The target is the response regulator receiver domain protein (CheY-like) from Anaeromyxobacter.

Target sequence: METAGNVVRRVILVEDDPGMREAIRALLVRVGYQVAPAVDGAEAWELLARGPRPAAVLVDLYTPRMTGHDLVARIRRTPRLAVVPIIAMSGERASRDRPAAEAFLEKPFSREQLEWALEQVGAD

Starting minibinder sequence: SEETEELIEEVIDELESMDLEDYPDDLQDLLLNILYVAHQMKKNGPSRISIRFLRDIIRKLKRLKREFKRDGIDEYDDVIDYFTEQLEEIVS

Predicted starting complex, target first:
Amino acid sequence: METAGNVVRRVILVEDDPGMREAIRALLVRVGYQVAPAVDGAEAWELLARGPRPAAVLVDLYTPRMTGHDLVARIRRTPRLAVVPIIAMSGERASRDRPAAEAFLEKPFSREQLEWALEQVGAD
Amino acid sequence: SEETEELIEEVIDELESMDLEDYPDDLQDLLLNILYVAHQMKKNGPSRISIRFLRDIIRKLKRLKREFKRDGIDEYDDVIDYFTEQLEEIVS
């Protein structure tokens, strides 16, 4: 197994708001991840379907079009992707909707909270 | 309010004009936290959670300034003071 010693852990970030997407992307980079941003579940699915498995998917549950809930369900029923760690993000109503995700981040969150969630789900 | 919305926009504009990589790790973290919560408040309006998050940032900014002063570092005072003042007005 070749890692090149420089295998960069990649997170797919699903967030429709461009400012929040950039701010969260910057936090992920500081934690040590490369980031593949997506504006919705459909764009995220394109990245997942074509590319290598990411270390994790960080997904806003309430994006328009293909919602984060729909994306999570699709990932889980796709055998190649079913084990990919998923961290769901949402506002204060997150506890009502519990997708098949390993961790949940209430927005807003700090770099420390983000790093902890990534460690808890084993993002590598 | 329109005044709070204008303050949030000013905070975002200032942060986006800065090269955050030029700042020490602890300050850089706080500035990114401000940027993130400011965008959230712009989109969703202030909330109990976002206001509490800002108050925590204000406290951390003040602590960091004292730590820098103890170490003889004053080159970040203007940045820290600016954001402390803007955030205090937003949460007031």

All structures and changes in binding described here are computed predictions, and none has been checked by experiment.

## Variant 1: positions 29 and 39

Q: The starting binder is our reference, the design to beat. What happens with D29→Q and H39→L, both on its helix 2?

A: The predicted loss is large. Binder D29 forms salt bridges with target R30 and R111, while H39 rests against target G19 and M20. The variant cannot be placed reliably on the target, so its contacts are unknown. Removing a negative charge beside two arginines is one plausible cost.

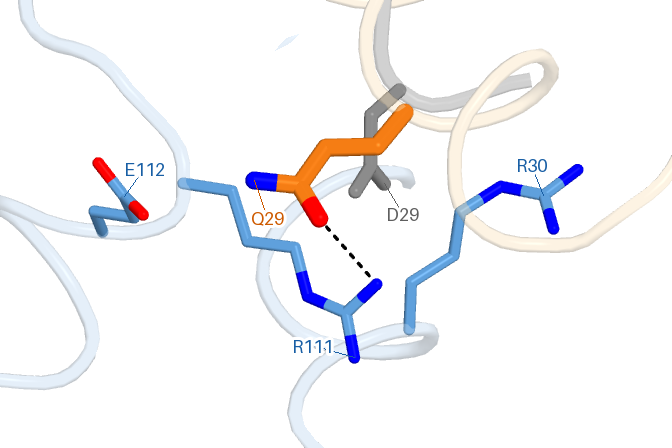
D29→Q is shown near target R30, R111 and E112, with the old side chain gray, the new one orange and target residues blue. In every panel, a dashed line is a polar contact in that particular model; a bond that most other predictions lack is treated as absent in the text.

## Variant 2: positions 29 and 40

Q: Suppose we make D29→E and Q40→M on helix 2. Which way does the prediction go?

A: The variant comes out behind. Binder E29 keeps both salt bridges but brings its charge near target E112, another acid. M40 touches target M20, K107 and P108 as glutamine does, but cannot supply its hydrogen bond to the K107 backbone. Repulsion, the missing bond or both may be responsible.

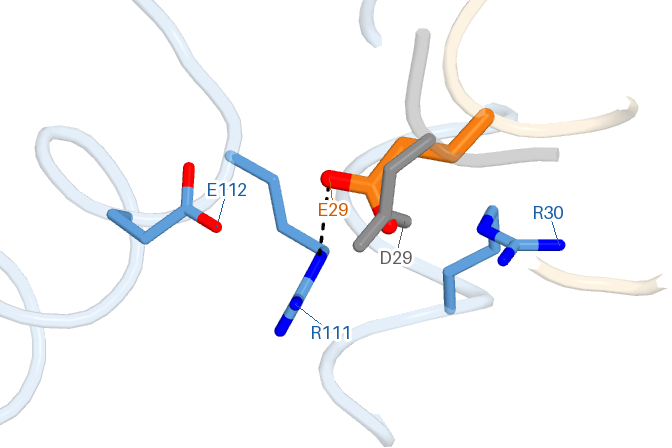
D29→E is shown with target R30, R111 and E112.

## Variant 3: positions 40 and 43

Q: What about Q40→E with K43→F, one turn further along the helix?

A: By the model, this design is much less likely to bind. In the reference, Q40 bonds to the backbone of target K107, and K43 forms a salt bridge with target D16 while touching D17 and M20. Phenylalanine cannot pair with an acid in that way, but with no dependable structure for the variant, the cause stays open.

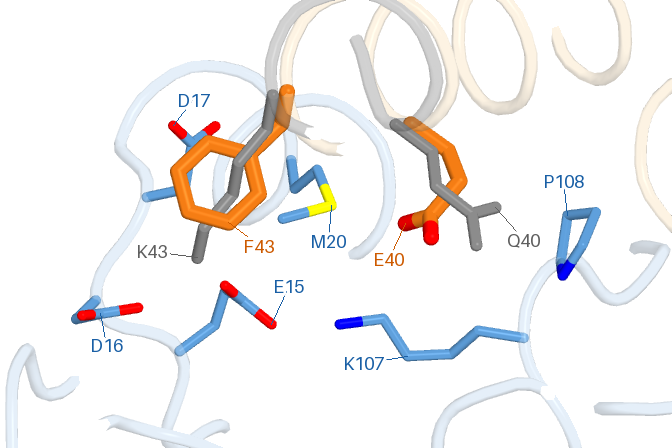
Q40→E and K43→F appear with target D16, D17, M20, K107 and P108.

## Variant 4: positions 49 and 53

Q: Turn to the binder's helix 3. How do I49→R and F53→I fare?

A: They give a predicted gain, and this variant becomes the reference. Where I49 only grazes the target, R49 hydrogen bonds to target Q113 and the backbones of E106 and P108. Arginine's reach and several hydrogen-bond donors seem well suited to this exposed backbone. The smaller I53 keeps target P108 and F109 but loses S110, and its share of the gain cannot be separated.

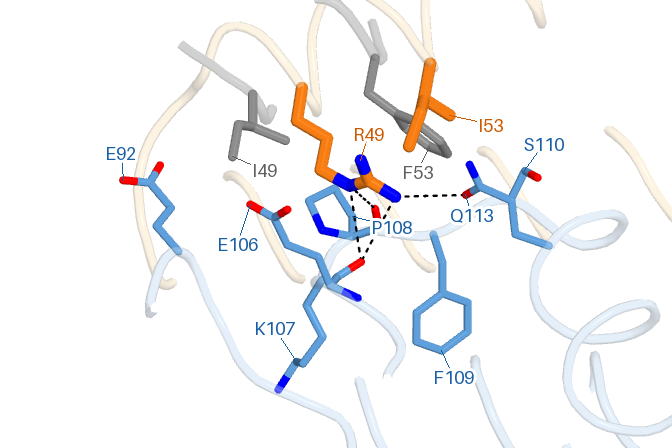
I49→R and F53→I are drawn with target E106, P108, F109, S110 and Q113.

## Variant 5: positions 32 and 36

Q: What follows from L32→V and Y36→N, in the middle of helix 2?

A: A predicted loss follows. Binder L32 lies against target A26, L27 and R30, and the shorter valine no longer reaches R30. Y36 covers target M20, A23, I24, L27, P108 and F109, whereas N36 touches L27 and bonds to the F109 backbone. Together, the mutations probably leave too much nonpolar surface uncovered.

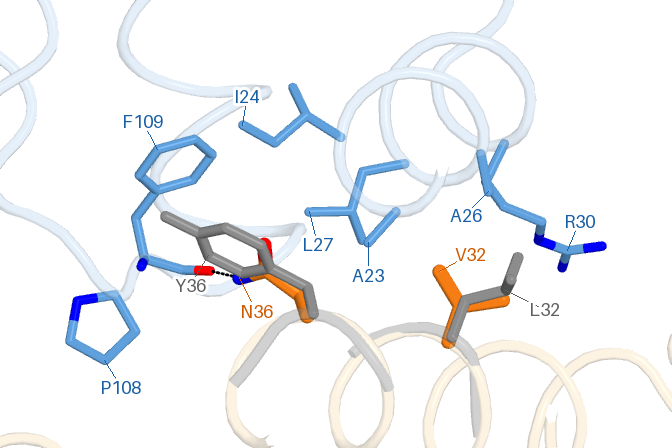
Y36→N and L32→V are shown with target A23, I24, A26, L27, R30, P108 and F109.

## Variant 6: positions 39 and 49

Q: Now put an amide on each helix, with H39→Q and R49→N. What do you expect?

A: The variant falls far behind in the prediction. It gives up the histidine against target G19 and M20, and the arginine bonded to target E106, P108 and Q113. Asparagine may be too short to replace those bonds, though the modelled complex is too uncertain to show it.

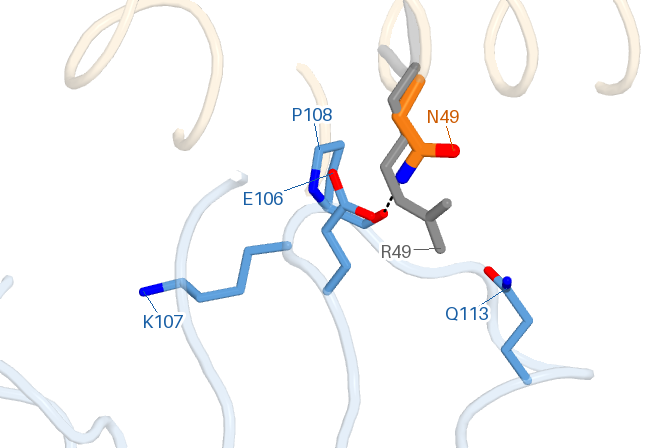
R49→N appears with target E106, K107, P108 and Q113.

## Variant 7: positions 36 and 37

Q: How does the binder respond to Y36→Q and V37→A, neighbours on helix 2?

A: It is more likely to bind, by the model, and both mutations enter the reference. Q36 covers less of the target than tyrosine does, but keeps target M20 and P108 and adds a hydrogen bond to the F109 backbone. A37 still touches target P108, and binder R49 gains a bond to the backbone of target K107. The slimmer pair may let this target loop settle more comfortably against the binder.

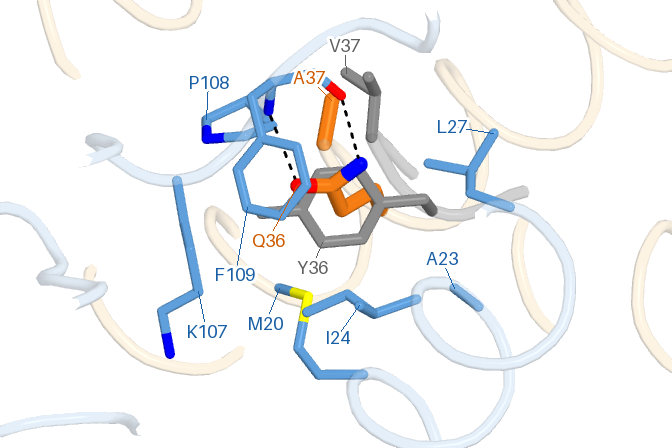
Y36→Q and V37→A are drawn with target M20, I24, K107, P108 and F109.

## Variant 8: positions 37 and 49

Q: What if we combine A37→I on helix 2 with R49→K on helix 3?

A: The prediction is a loss. I37 touches target P108, as alanine does. K49 preserves arginine's salt bridge with target E106 but drops its bonds to the backbones of E106, K107 and P108. This suggests that positive charge alone is not enough, although added bulk at 37 could also contribute.

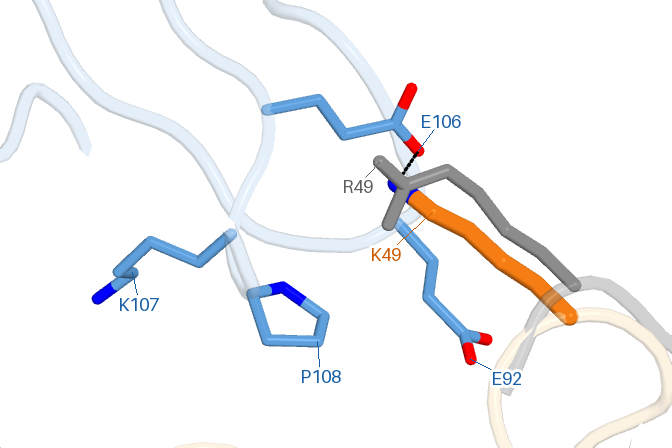
R49→K is shown with target E92, E106, K107 and P108.

## Variant 9: positions 36 and 40

Q: Bring back tyrosine with Q36→Y, and add Q40→R a turn away. Where does that leave us?

A: We end up far behind in the prediction. In the reference, Q36 bonds to the backbone of target F109, and Q40 lies against target K107 and P108. No trustworthy arrangement emerges for the variant. Since earlier designs accommodate Y36, arginine near the positive target K107 is a reasonable suspect, but an unproven one.

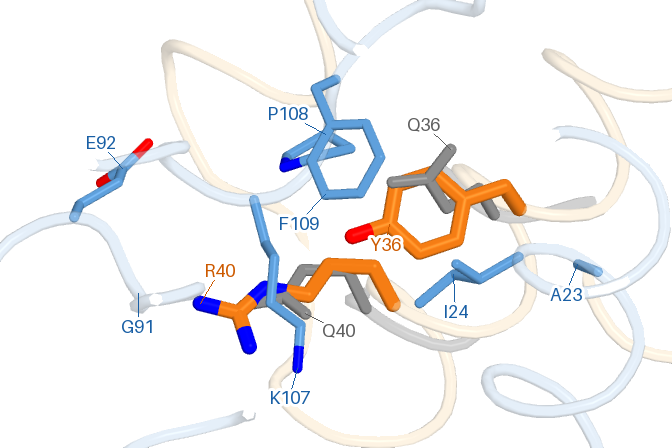
Q36→Y and Q40→R appear with target I24, E92, K107, P108 and F109.

## Variant 10: positions 36 and 37

Q: What comes of making helix 2 more hydrophobic with Q36→F and A37→L?

A: A large predicted loss results. F36 spreads across target A23, I24, L27 and K107 through F109, but cannot make glutamine's backbone hydrogen bond. L37 stays on target P108. Meanwhile, binder L32 and L35 lose touch with target L27 and A23, respectively, so the bulkier pair may disturb how the helix sits.

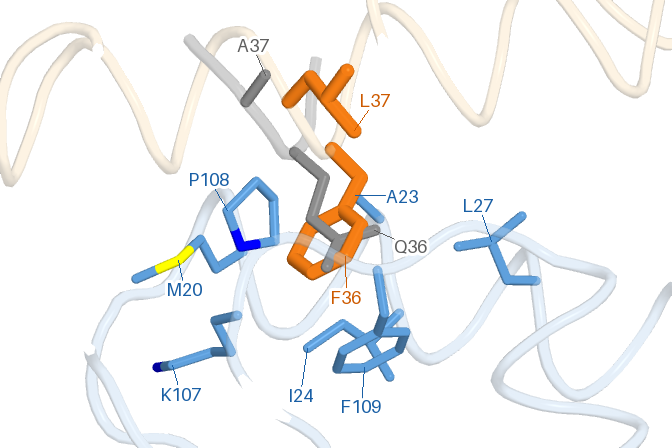
Q36→F and A37→L are drawn with target A23, I24, L27, K107, P108 and F109.

## Variant 11: positions 25 and 39

Q: Consider D25→Q and H39→P, far apart on helix 2. What is their effect?

A: The model makes binding much less likely. Q25 touches target R30 but loses aspartate's salt bridge and backbone hydrogen bond to it. P39 only brushes target D17 and M20, where histidine sits against G19 and M20. Proline also lacks the backbone NH that a helix uses, so it may distort the binder.

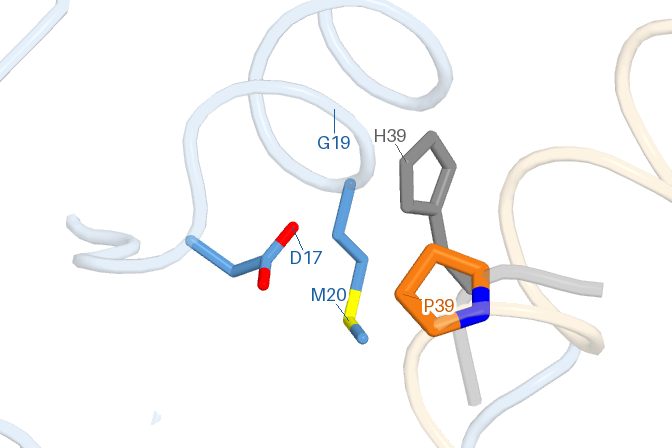
H39→P is shown with target D17, G19 and M20.

## Variant 12: positions 32 and 37

Q: And L32→P together with A37→L, on the same helix?

A: This pair comes out far behind in the prediction. P32 keeps target A26 and L27 but loses R30, while L37 remains on target P108. Further away, binder D25 loses its backbone bond with target R30, and binder H39 leaves target M20. Such scattered changes would fit a helix bent by proline, though leucine may play a part.

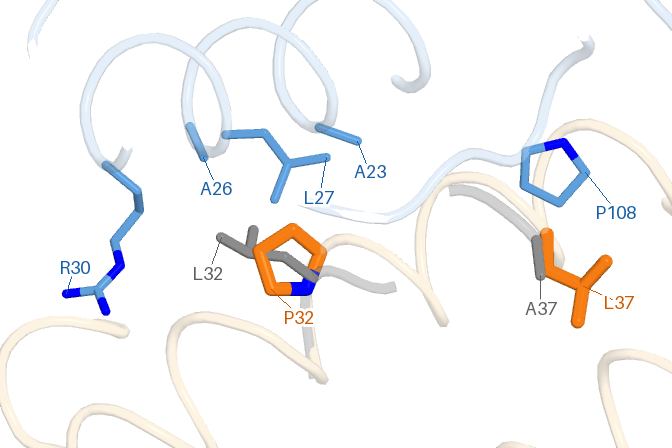
L32→P and A37→L appear with target A26, L27, R30 and P108.

## Variant 13: positions 40 and 56

Q: Q40→E adds an acid to helix 2, and D56→N removes one from helix 3. What is the balance?

A: The prediction is about level, so the reference stays. E40 keeps glutamine's contacts with target K107 and P108 and adds a bond to the E92 backbone. Neither residue at binder position 56 has a lasting target contact. Placing one acid near another may offset the new bond.

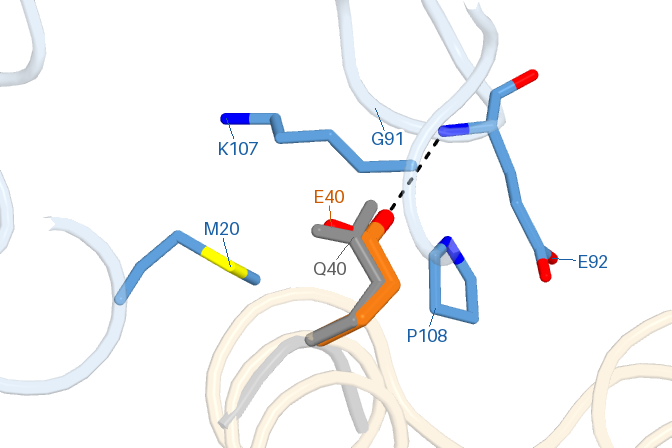
Q40→E is drawn with target G91, E92, K107 and P108.

## Variant 14: positions 40 and 43

Q: How about Q40→Y and K43→N, toward the end of helix 2?

A: The variant comes out ahead in the prediction and becomes the reference. Y40 retains target K107 and P108, reaches G91 and bonds to the E92 backbone. N43 trades lysine's salt bridge with target D16 for a hydrogen bond to D17. Tyrosine may suit these loops by offering a broad ring and an uncharged hydroxyl, but either mutation could carry the gain.

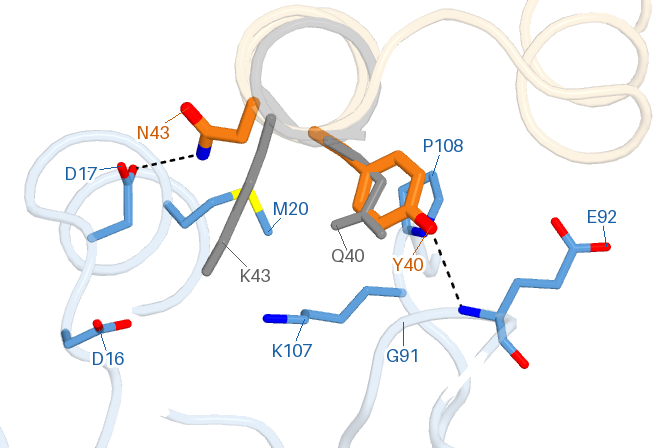
Q40→Y and K43→N are shown with target D16, D17, G91, E92, K107 and P108.

## Variant 15: positions 33 and 51

Q: What do N33→H on helix 2 and I51→K on helix 3 do?

A: They make binding more likely, by the model, and both join the reference. H33 keeps asparagine's contact with target S110 and adds F109. Binder position 51 has no stable target contact before or after. The histidine ring may fit the loop better, but the contacts do not explain any contribution from lysine.

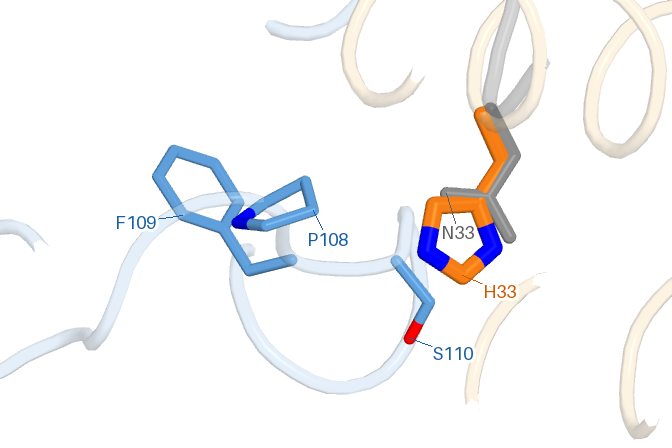
N33→H appears with target P108, F109 and S110.

## Variant 16: positions 25 and 36

Q: Move a negative charge along helix 2, using D25→G and Q36→E. What happens?

A: Predicted binding is essentially unchanged, and the reference stands. G25 loses the salt bridge with target R30 but keeps the backbone hydrogen bond. E36, shaped much like glutamine, still touches target M20, I24 and P108 and bonds to the F109 backbone. Both mutations may be tolerated, or their effects may cancel.

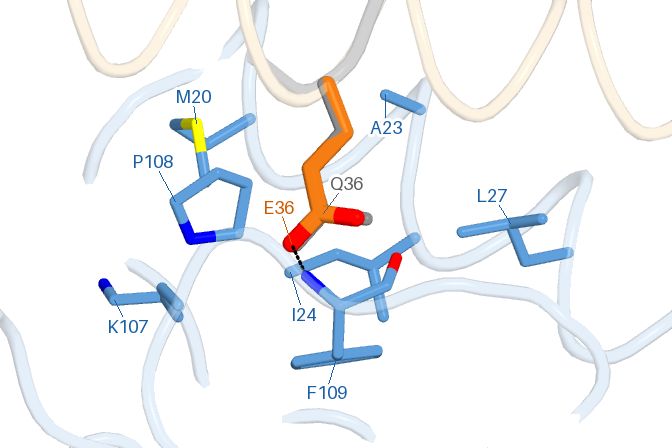
Q36→E is drawn with target M20, I24, P108 and F109.

## Variant 17: positions 25 and 39

Q: How do D25→W and H39→T, both on helix 2, compare with the reference?

A: They bring a predicted loss. W25 lies against target R30 and R111 and keeps the backbone bond, without the salt bridge. T39 touches target G19 and M20, as histidine does. Elsewhere, binder H33 loses target F109, and binder Q36 loses target I24. Since the G25 variant holds level without that salt bridge, altered packing seems the likelier cause.

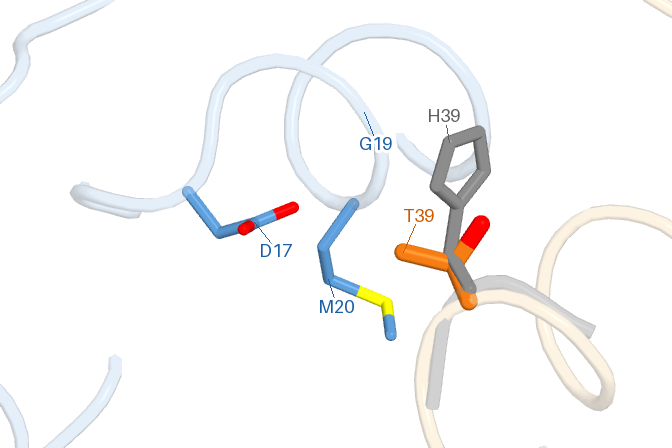
H39→T is shown with target D17, G19 and M20.

## What the target wants

The best design is variant 15, far ahead of the start in the prediction. It carries N33→H, Y36→Q, V37→A, Q40→Y, K43→N, I49→R, I51→K and F53→I.

Final sequence: SEETEELIEEVIDELESMDLEDYPDDLQDLLLHILQAAHYMKNNGPSRRSKRILRDIIRKLKRLKREFKRDGIDEYDDVIDYFTEQLEEIVS

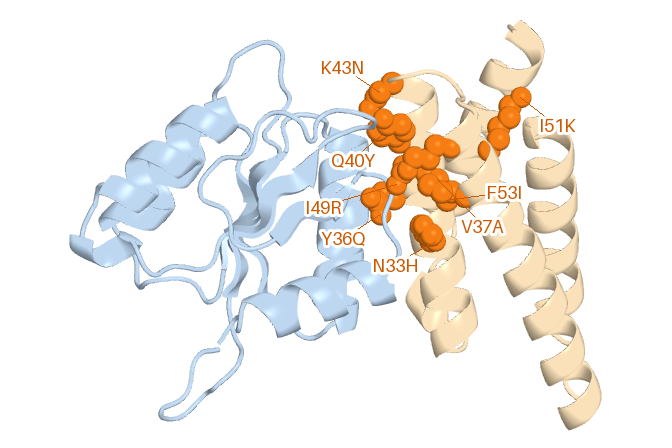
The final complex shows the target in pale blue and the binder in pale orange, with side chains that differ from the start as orange spheres.

Because the mutations come in pairs, preferences at single positions are inferences. The predictions favor a binder that covers target P108 and hydrogen bonds to the exposed backbone nearby. Binder R49 reaches the backbone of target E106 and K107, binder Q36 that of target F109, and binder Y40 that of target E92. Glutamate also appears acceptable at 36. Around these, the favored binder has a small alanine at 37, histidine at 33, isoleucine at 53 and asparagine at 43.

Along the target's helix, the predictions favor keeping binder L32 and L35 against nonpolar surface, H39 against target G19 and M20, and the short acid D29 between target R30 and R111. They count against proline in helix 2, leucine or isoleucine at 37, shorter replacements for R49, and every tested pair that replaces H39. Extra hydrophobic contact is not enough for a predicted gain: the favored side chains combine a close fit with hydrogen bonds to the target's backbone.